Engineer: The target is a bacterial polymer-forming cytoskeletal protein: MAAPEDATESKIGKGSKISGKLNFRGPVKIEGEADGEISGEDVLIANGAVVSARISATRVTIAGVFSGEVTARERVELLATARAQCTISTPSLVLNEGATFDGDCRMPRSKIAA

The starting antibody Fv, with heavy (HC) and light (LC) chains each numbered sequentially, is: VH: QVQLQESGPGLVKPSETLSLTCTVSGFSVSLHGLHWVRQAPGKGLEWLGVIDLSGSTHYNTPFTSRLTISVDTSKNQFSLKLSSVTAADTAVYYCARRWIMAFDHWGQGTLVTVSS VL: EIVLTQSPDFQSVTPKEKVTITCRASQSVFYGFHWYQQKPDQSPKLLIKHISTLESGIPSRFSGSGSGTDFTLTINSLEAEDAATYYCQQLGILSWTFGQGTKLEIK

Analyst: All structures and binding effects here are computed estimates that only experiments could confirm.

Engineer: What does HC Ser54→Phe do?

Analyst: This CDR-H2 serine grazes target Glu37 and Arg54. By the model, the variant is far less likely to bind than the start. No reliable pose emerges, perhaps because the ring lacks room.

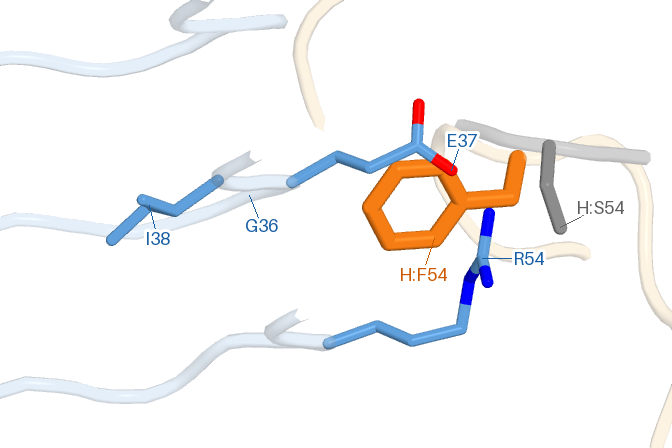
HC Ser54→Phe is overlaid on the earlier pose, with the old side chain gray, the new one orange, and target residues including Glu37 and Arg54 blue. The close-ups each come from a single predicted structure, whose polar contacts are dashed; the text goes by what most predictions agree on, which may be fewer bonds.

Engineer: And LC Leu91→Asn?

Analyst: The CDR-L3 leucine brushes target Ser67 and Gln85. Predicted binding becomes more likely, making this the current lead. Asparagine only skims Gln85, while LC Phe30 gains contact with target Ala84, so the benefit may be indirect.

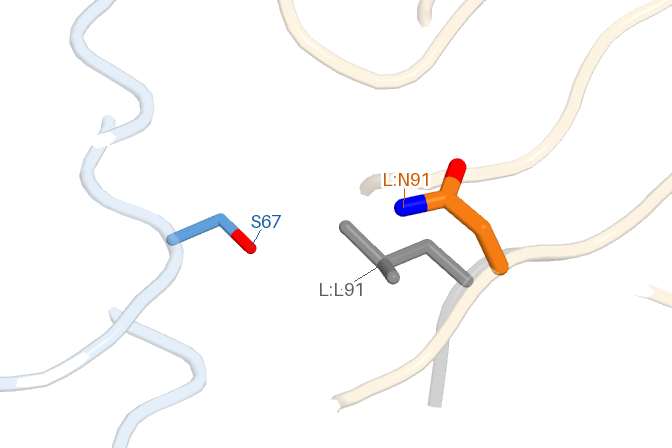
LC Leu91→Asn is shown beside target Ser67.

Engineer: What about HC Trp99→Lys/LC Tyr31→Thr?

Analyst: The CDR-H3 tryptophan covers target Lys17, Ile18, Ser19, Glu33 and Asp35, and the CDR-L1 tyrosine meets target Val50 and Val65. The model finds this pair much less likely to bind and cannot place it confidently. Losing either aromatic surface could be responsible.

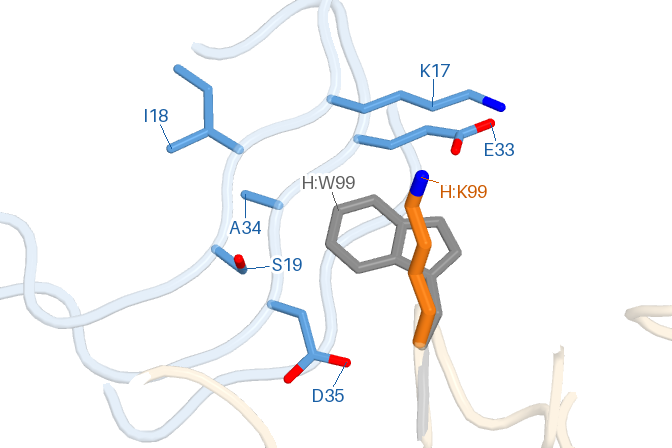
HC Trp99→Lys is overlaid on the earlier pose near target Lys17, Ser19 and Asp35.

Engineer: How does HC Ile100→Thr/LC Tyr31→Leu fare?

Analyst: The CDR-H3 isoleucine sits against target Glu33, Ala34, Asp35, Val50 and Ser52, with a backbone hydrogen bond to Asp35. The tyrosine touches target Val50 and Val65. Binding is less likely, by the model. Threonine keeps the bond but loses Glu33 and Ala34, while leucine trades Val50 for target Arg83 and a backbone bond to Gln85. Lost packing at either site may outweigh the gains.

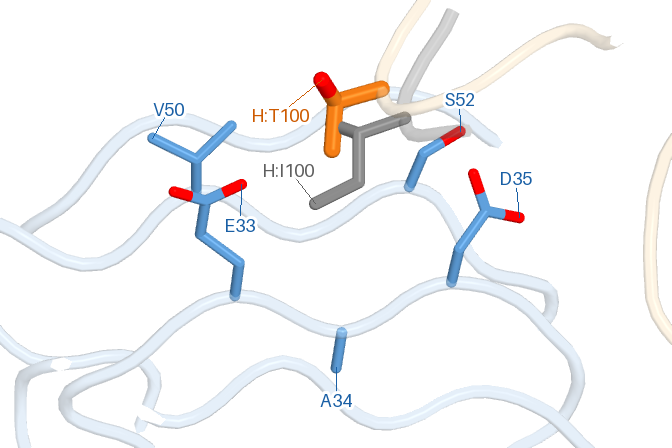
HC Ile100→Thr is shown with target Glu33, Ala34, Asp35 and Val50.

Engineer: What if HC Ser54→Phe goes onto the current lead?

Analyst: The serine still lies at the fringe of target Glu37 and Arg54. Again the variant is predicted to be far less likely to bind, with no dependable pose. LC Asn91 apparently does nothing to accommodate the ring.

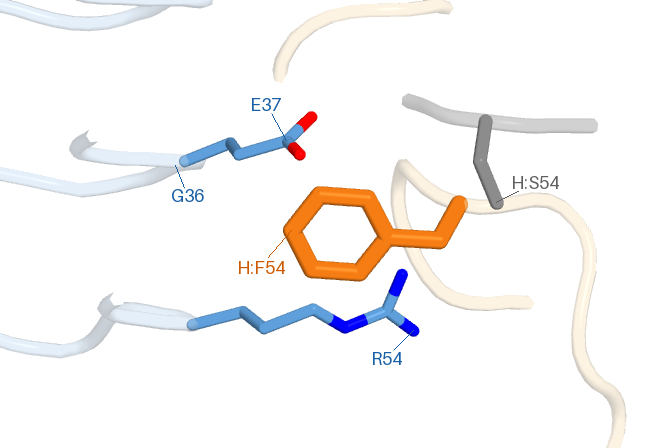
HC Ser54→Phe appears beside target Gly36, Glu37 and Arg54.

Engineer: And HC Trp99→Pro?

Analyst: Tryptophan spans the target strands carrying Lys17 and Asp35. Modelled binding becomes far less likely, and the pose is unresolved. Proline probably sacrifices that broad contact and may also distort CDR-H3.

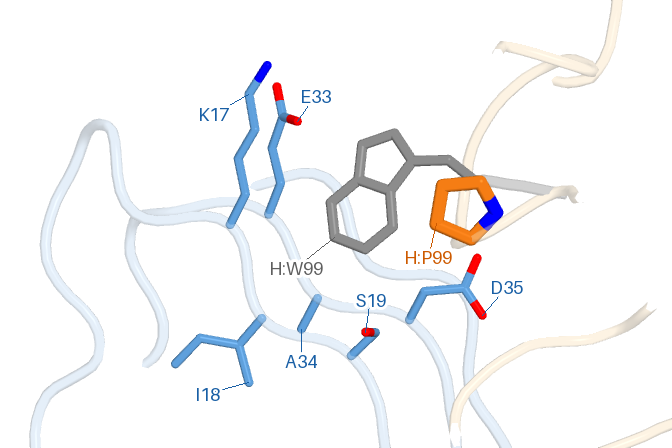
HC Trp99→Pro is overlaid on the earlier pose near target Lys17, Ile18 and Asp35.

Engineer: What happens with HC Leu53→Asn?

Analyst: This CDR-H2 leucine rests on target Gly20 and Gly36. The model rates the variant less likely to bind. Asparagine contacts target Glu37 instead, suggesting that a nonpolar side chain better covers the backbone those glycines leave exposed.

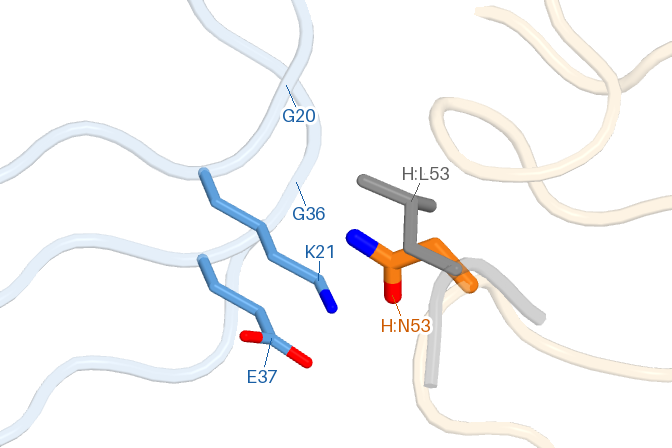
HC Leu53→Asn is shown with target Gly20, Gly36 and Glu37.

Engineer: And HC Met101→His?

Analyst: The CDR-H3 methionine leans on target Ser67. Histidine makes binding less likely in the prediction, despite hydrogen bonding to target Ser52 and Ser67. The contacts don't explain this, though burying polar groups can cost more than their bonds repay.

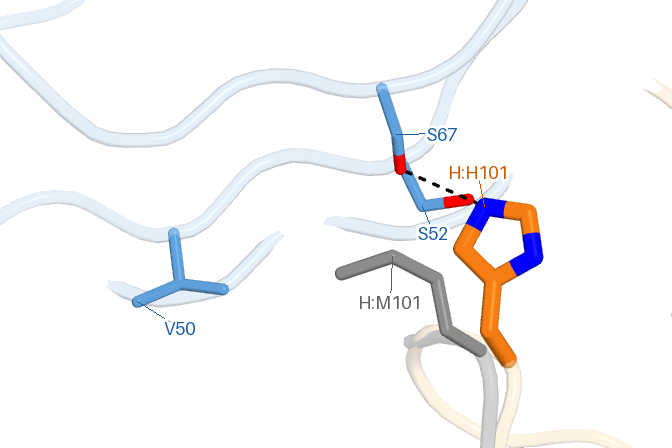
HC Met101→His appears near target Val50, Ser52 and Ser67.

Engineer: What does HC Ile100→Met do?

Analyst: Isoleucine nestles between the target's Glu33 to Asp35 stretch and Val50 and Ser52. By the model, this variant is far less likely to bind, with no trustworthy placement. Methionine is also hydrophobic, so isoleucine's compact, branched shape probably matters.

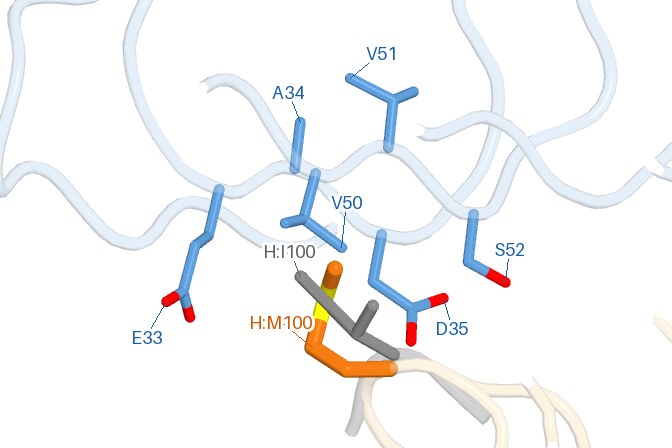
HC Ile100→Met is shown among target Ala34, Asp35, Val50 and Ser52.

Engineer: How about HC Ser56→Asn/LC Leu94→Tyr?

Analyst: Neither original residue, in CDR-H2 and CDR-L3 respectively, touches the target consistently. The pair is more likely to bind, by the model, and becomes the current lead. Tyrosine packs against and hydrogen bonds to target Glu69, while asparagine grazes target Arg54. HC Ser54 gains a hydrogen bond to target Glu37, although HC Asp52 now sits near that like charge. Tyrosine's reach plausibly helps, but neither mutation is tested alone.

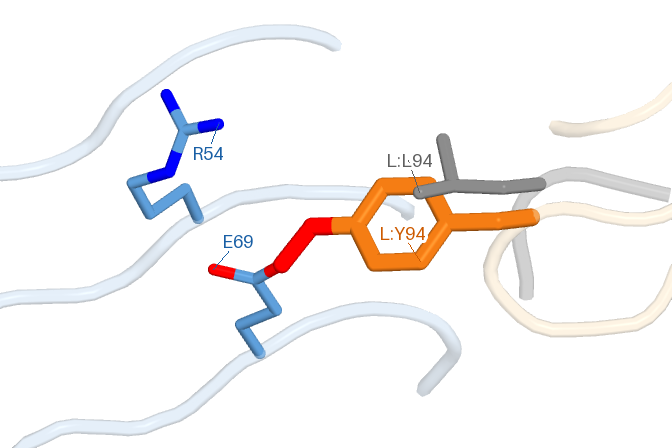
LC Leu94→Tyr is shown with target Arg54 and Glu69.

Engineer: And HC Asn56→Leu/HC Ile100→Phe?

Analyst: The asparagine skims target Arg54, while the isoleucine contacts target Glu33, Ala34, Asp35 and Val50. Binding is computed to be much less likely, and no convincing pose forms. Phenylalanine may overfill the isoleucine's site, though leucine could contribute.

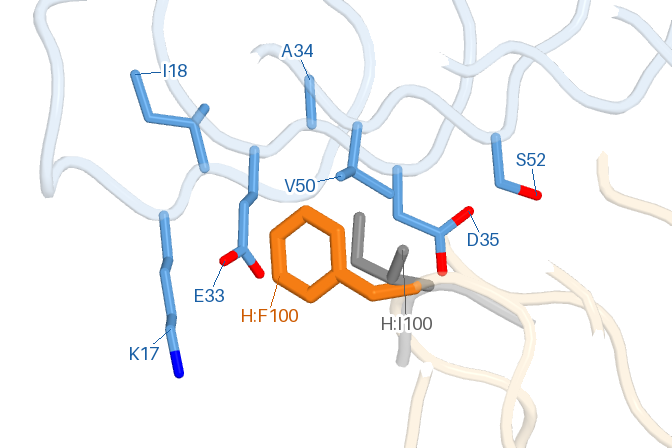
HC Ile100→Phe appears among target Glu33, Ala34, Asp35 and Val50.

Engineer: What about HC Leu53→Ser/HC Trp99→His?

Analyst: Leucine covers target Gly20, Lys21 and Gly36, and tryptophan covers target Lys17 to Ser19 and Asp35. The model makes this variant less likely to bind. Both smaller replacements hardly reach the target, so reduced packing is the likely cause.

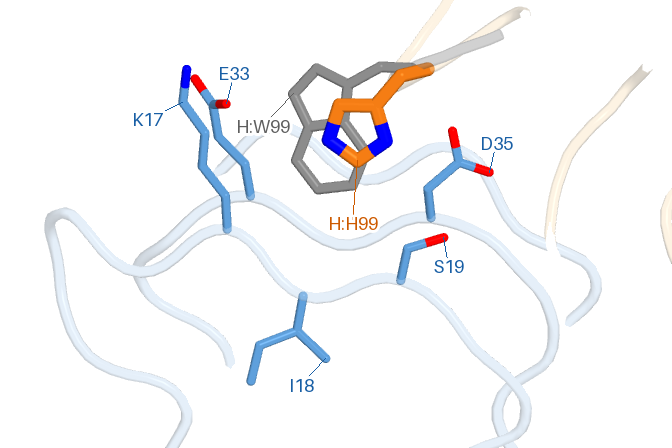
HC Trp99→His is shown beside target Lys17, Ser19 and Asp35.

Engineer: How does HC Leu31→Asn fare?

Analyst: This CDR-H1 leucine only brushes target Ser19 and Gly20 in the current lead. Predicted binding is more likely, so the mutation is kept. Asparagine settles against Gly20 with a hydrogen bond between the two backbones. It may help by letting the loop align with the target strand.

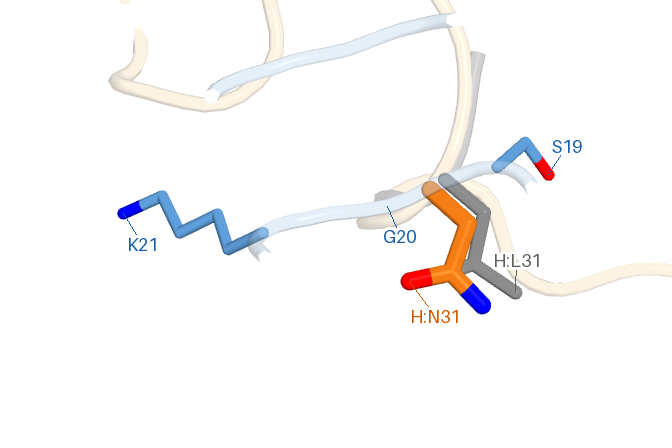
HC Leu31→Asn appears beside target Ser19, Gly20 and Lys21.

Engineer: And HC Asp52→Arg?

Analyst: The CDR-H2 aspartate lies near negatively charged target Glu37 and forms a salt bridge with target Arg54. Reversing its charge leaves the design less likely to bind, by the model. Arginine finds no stable contact, and HC Ser54 loses a hydrogen bond to Glu37. The bridge seems worth more than relieving the repulsion.

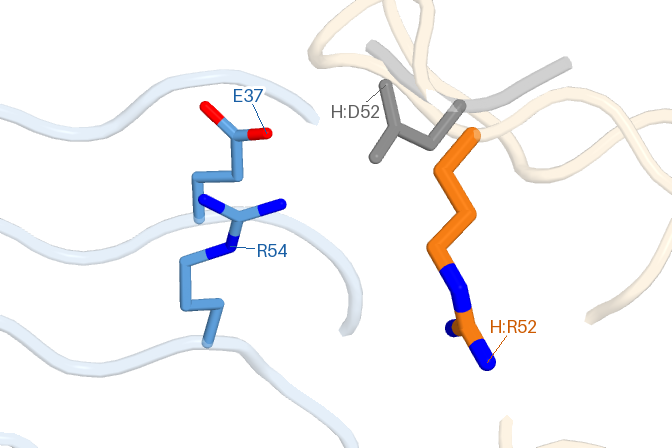
HC Asp52→Arg is shown with target Glu37 and Arg54.

Engineer: What happens with HC Ile100→Tyr?

Analyst: Isoleucine fits against target Glu33, Ala34, Asp35 and Val50. The prediction is that binding is far less likely, with no reliable pose. The ring is probably too large for this site.

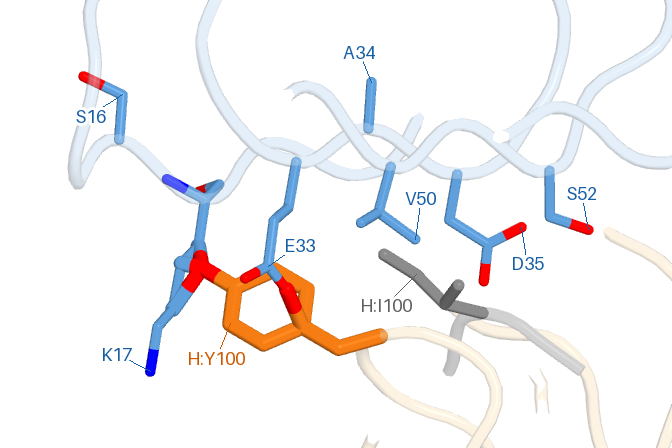
HC Ile100→Tyr appears among target Lys17, Glu33, Asp35 and Val50.

Engineer: And HC Leu53→Phe/LC Tyr31→His?

Analyst: Leucine touches target Gly20, Lys21, Gly36 and Glu37, and tyrosine touches target Val65. The model rates the pair far less likely to bind. Yet those contacts persist, phenylalanine also reaches target Asp35, and HC Arg98 gains a salt bridge to it. The contacts don't account for the drop.

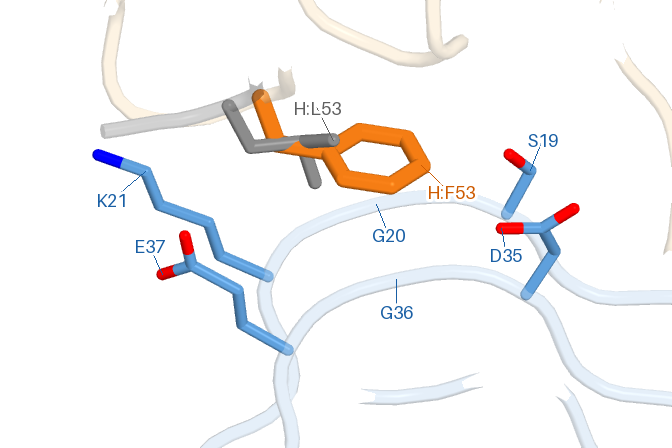
HC Leu53→Phe is shown with target Gly20, Lys21, Asp35 and Gly36.

Engineer: What about HC Ser54→Tyr/LC Phe30→Tyr?

Analyst: The serine hydrogen bonds to target Glu37, and the CDR-L1 phenylalanine lies on target Arg83, Ala84, Gln85 and Thr100. Binding becomes far less likely, by the model. HC Tyr54 meets target Lys21 and Glu37 without those bonds, while LC Tyr30 shifts to target Asp102. Either loss could matter.

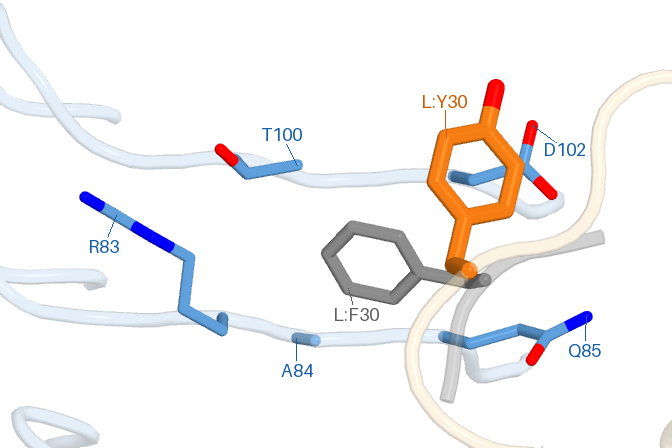
LC Phe30→Tyr appears near target Arg83, Gln85, Thr100 and Asp102.

Engineer: Which design ranks highest overall?

Analyst: The one carrying HC Leu31→Asn/HC Ser56→Asn/LC Leu91→Asn/LC Leu94→Tyr. By the model, it is far more likely to bind than the start, with moderate confidence in its interface. Its sequence is: VH: QVQLQESGPGLVKPSETLSLTCTVSGFSVSNHGLHWVRQAPGKGLEWLGVIDLSGNTHYNTPFTSRLTISVDTSKNQFSLKLSSVTAADTAVYYCARRWIMAFDHWGQGTLVTVSS VL: EIVLTQSPDFQSVTPKEKVTITCRASQSVFYGFHWYQQKPDQSPKLLIKHISTLESGIPSRFSGSGSGTDFTLTINSLEAEDAATYYCQQNGIYSWTFGQGTKLEIK

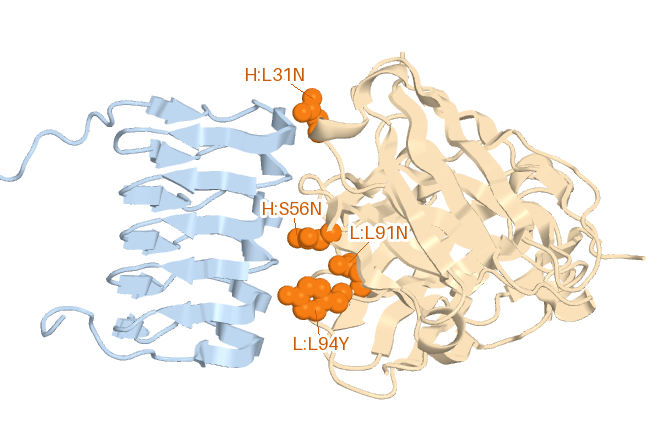
The final complex shows the target in pale blue and the binder in pale orange, with side chains changed from the start as orange spheres.

Engineer: What does this target want from a binder?

Analyst: The predictions favor a CDR-H3 core with broad, aromatic HC Trp99 across target Lys17 to Ser19 and Asp35, branched, nonpolar HC Ile100 beside target Ala34 and Val50, and HC Met101 on target Ser67. In CDR-H2, they favor nonpolar HC Leu53 over the target's glycines, small HC Ser54 at target Glu37, and acidic HC Asp52 facing target Arg54.

Around that core, asparagine is preferred to leucine at HC 31 and LC 91. LC Tyr94, reaching target Glu69, is favored together with HC Asn56. The aromatic LC Phe30 and LC Tyr31 seem worth keeping, though they change only in paired mutations.

The predictions argue against shrinking HC Trp99, reshaping HC Ile100, putting a ring at HC 54, or assuming that extra hydrogen bonds make binding more likely.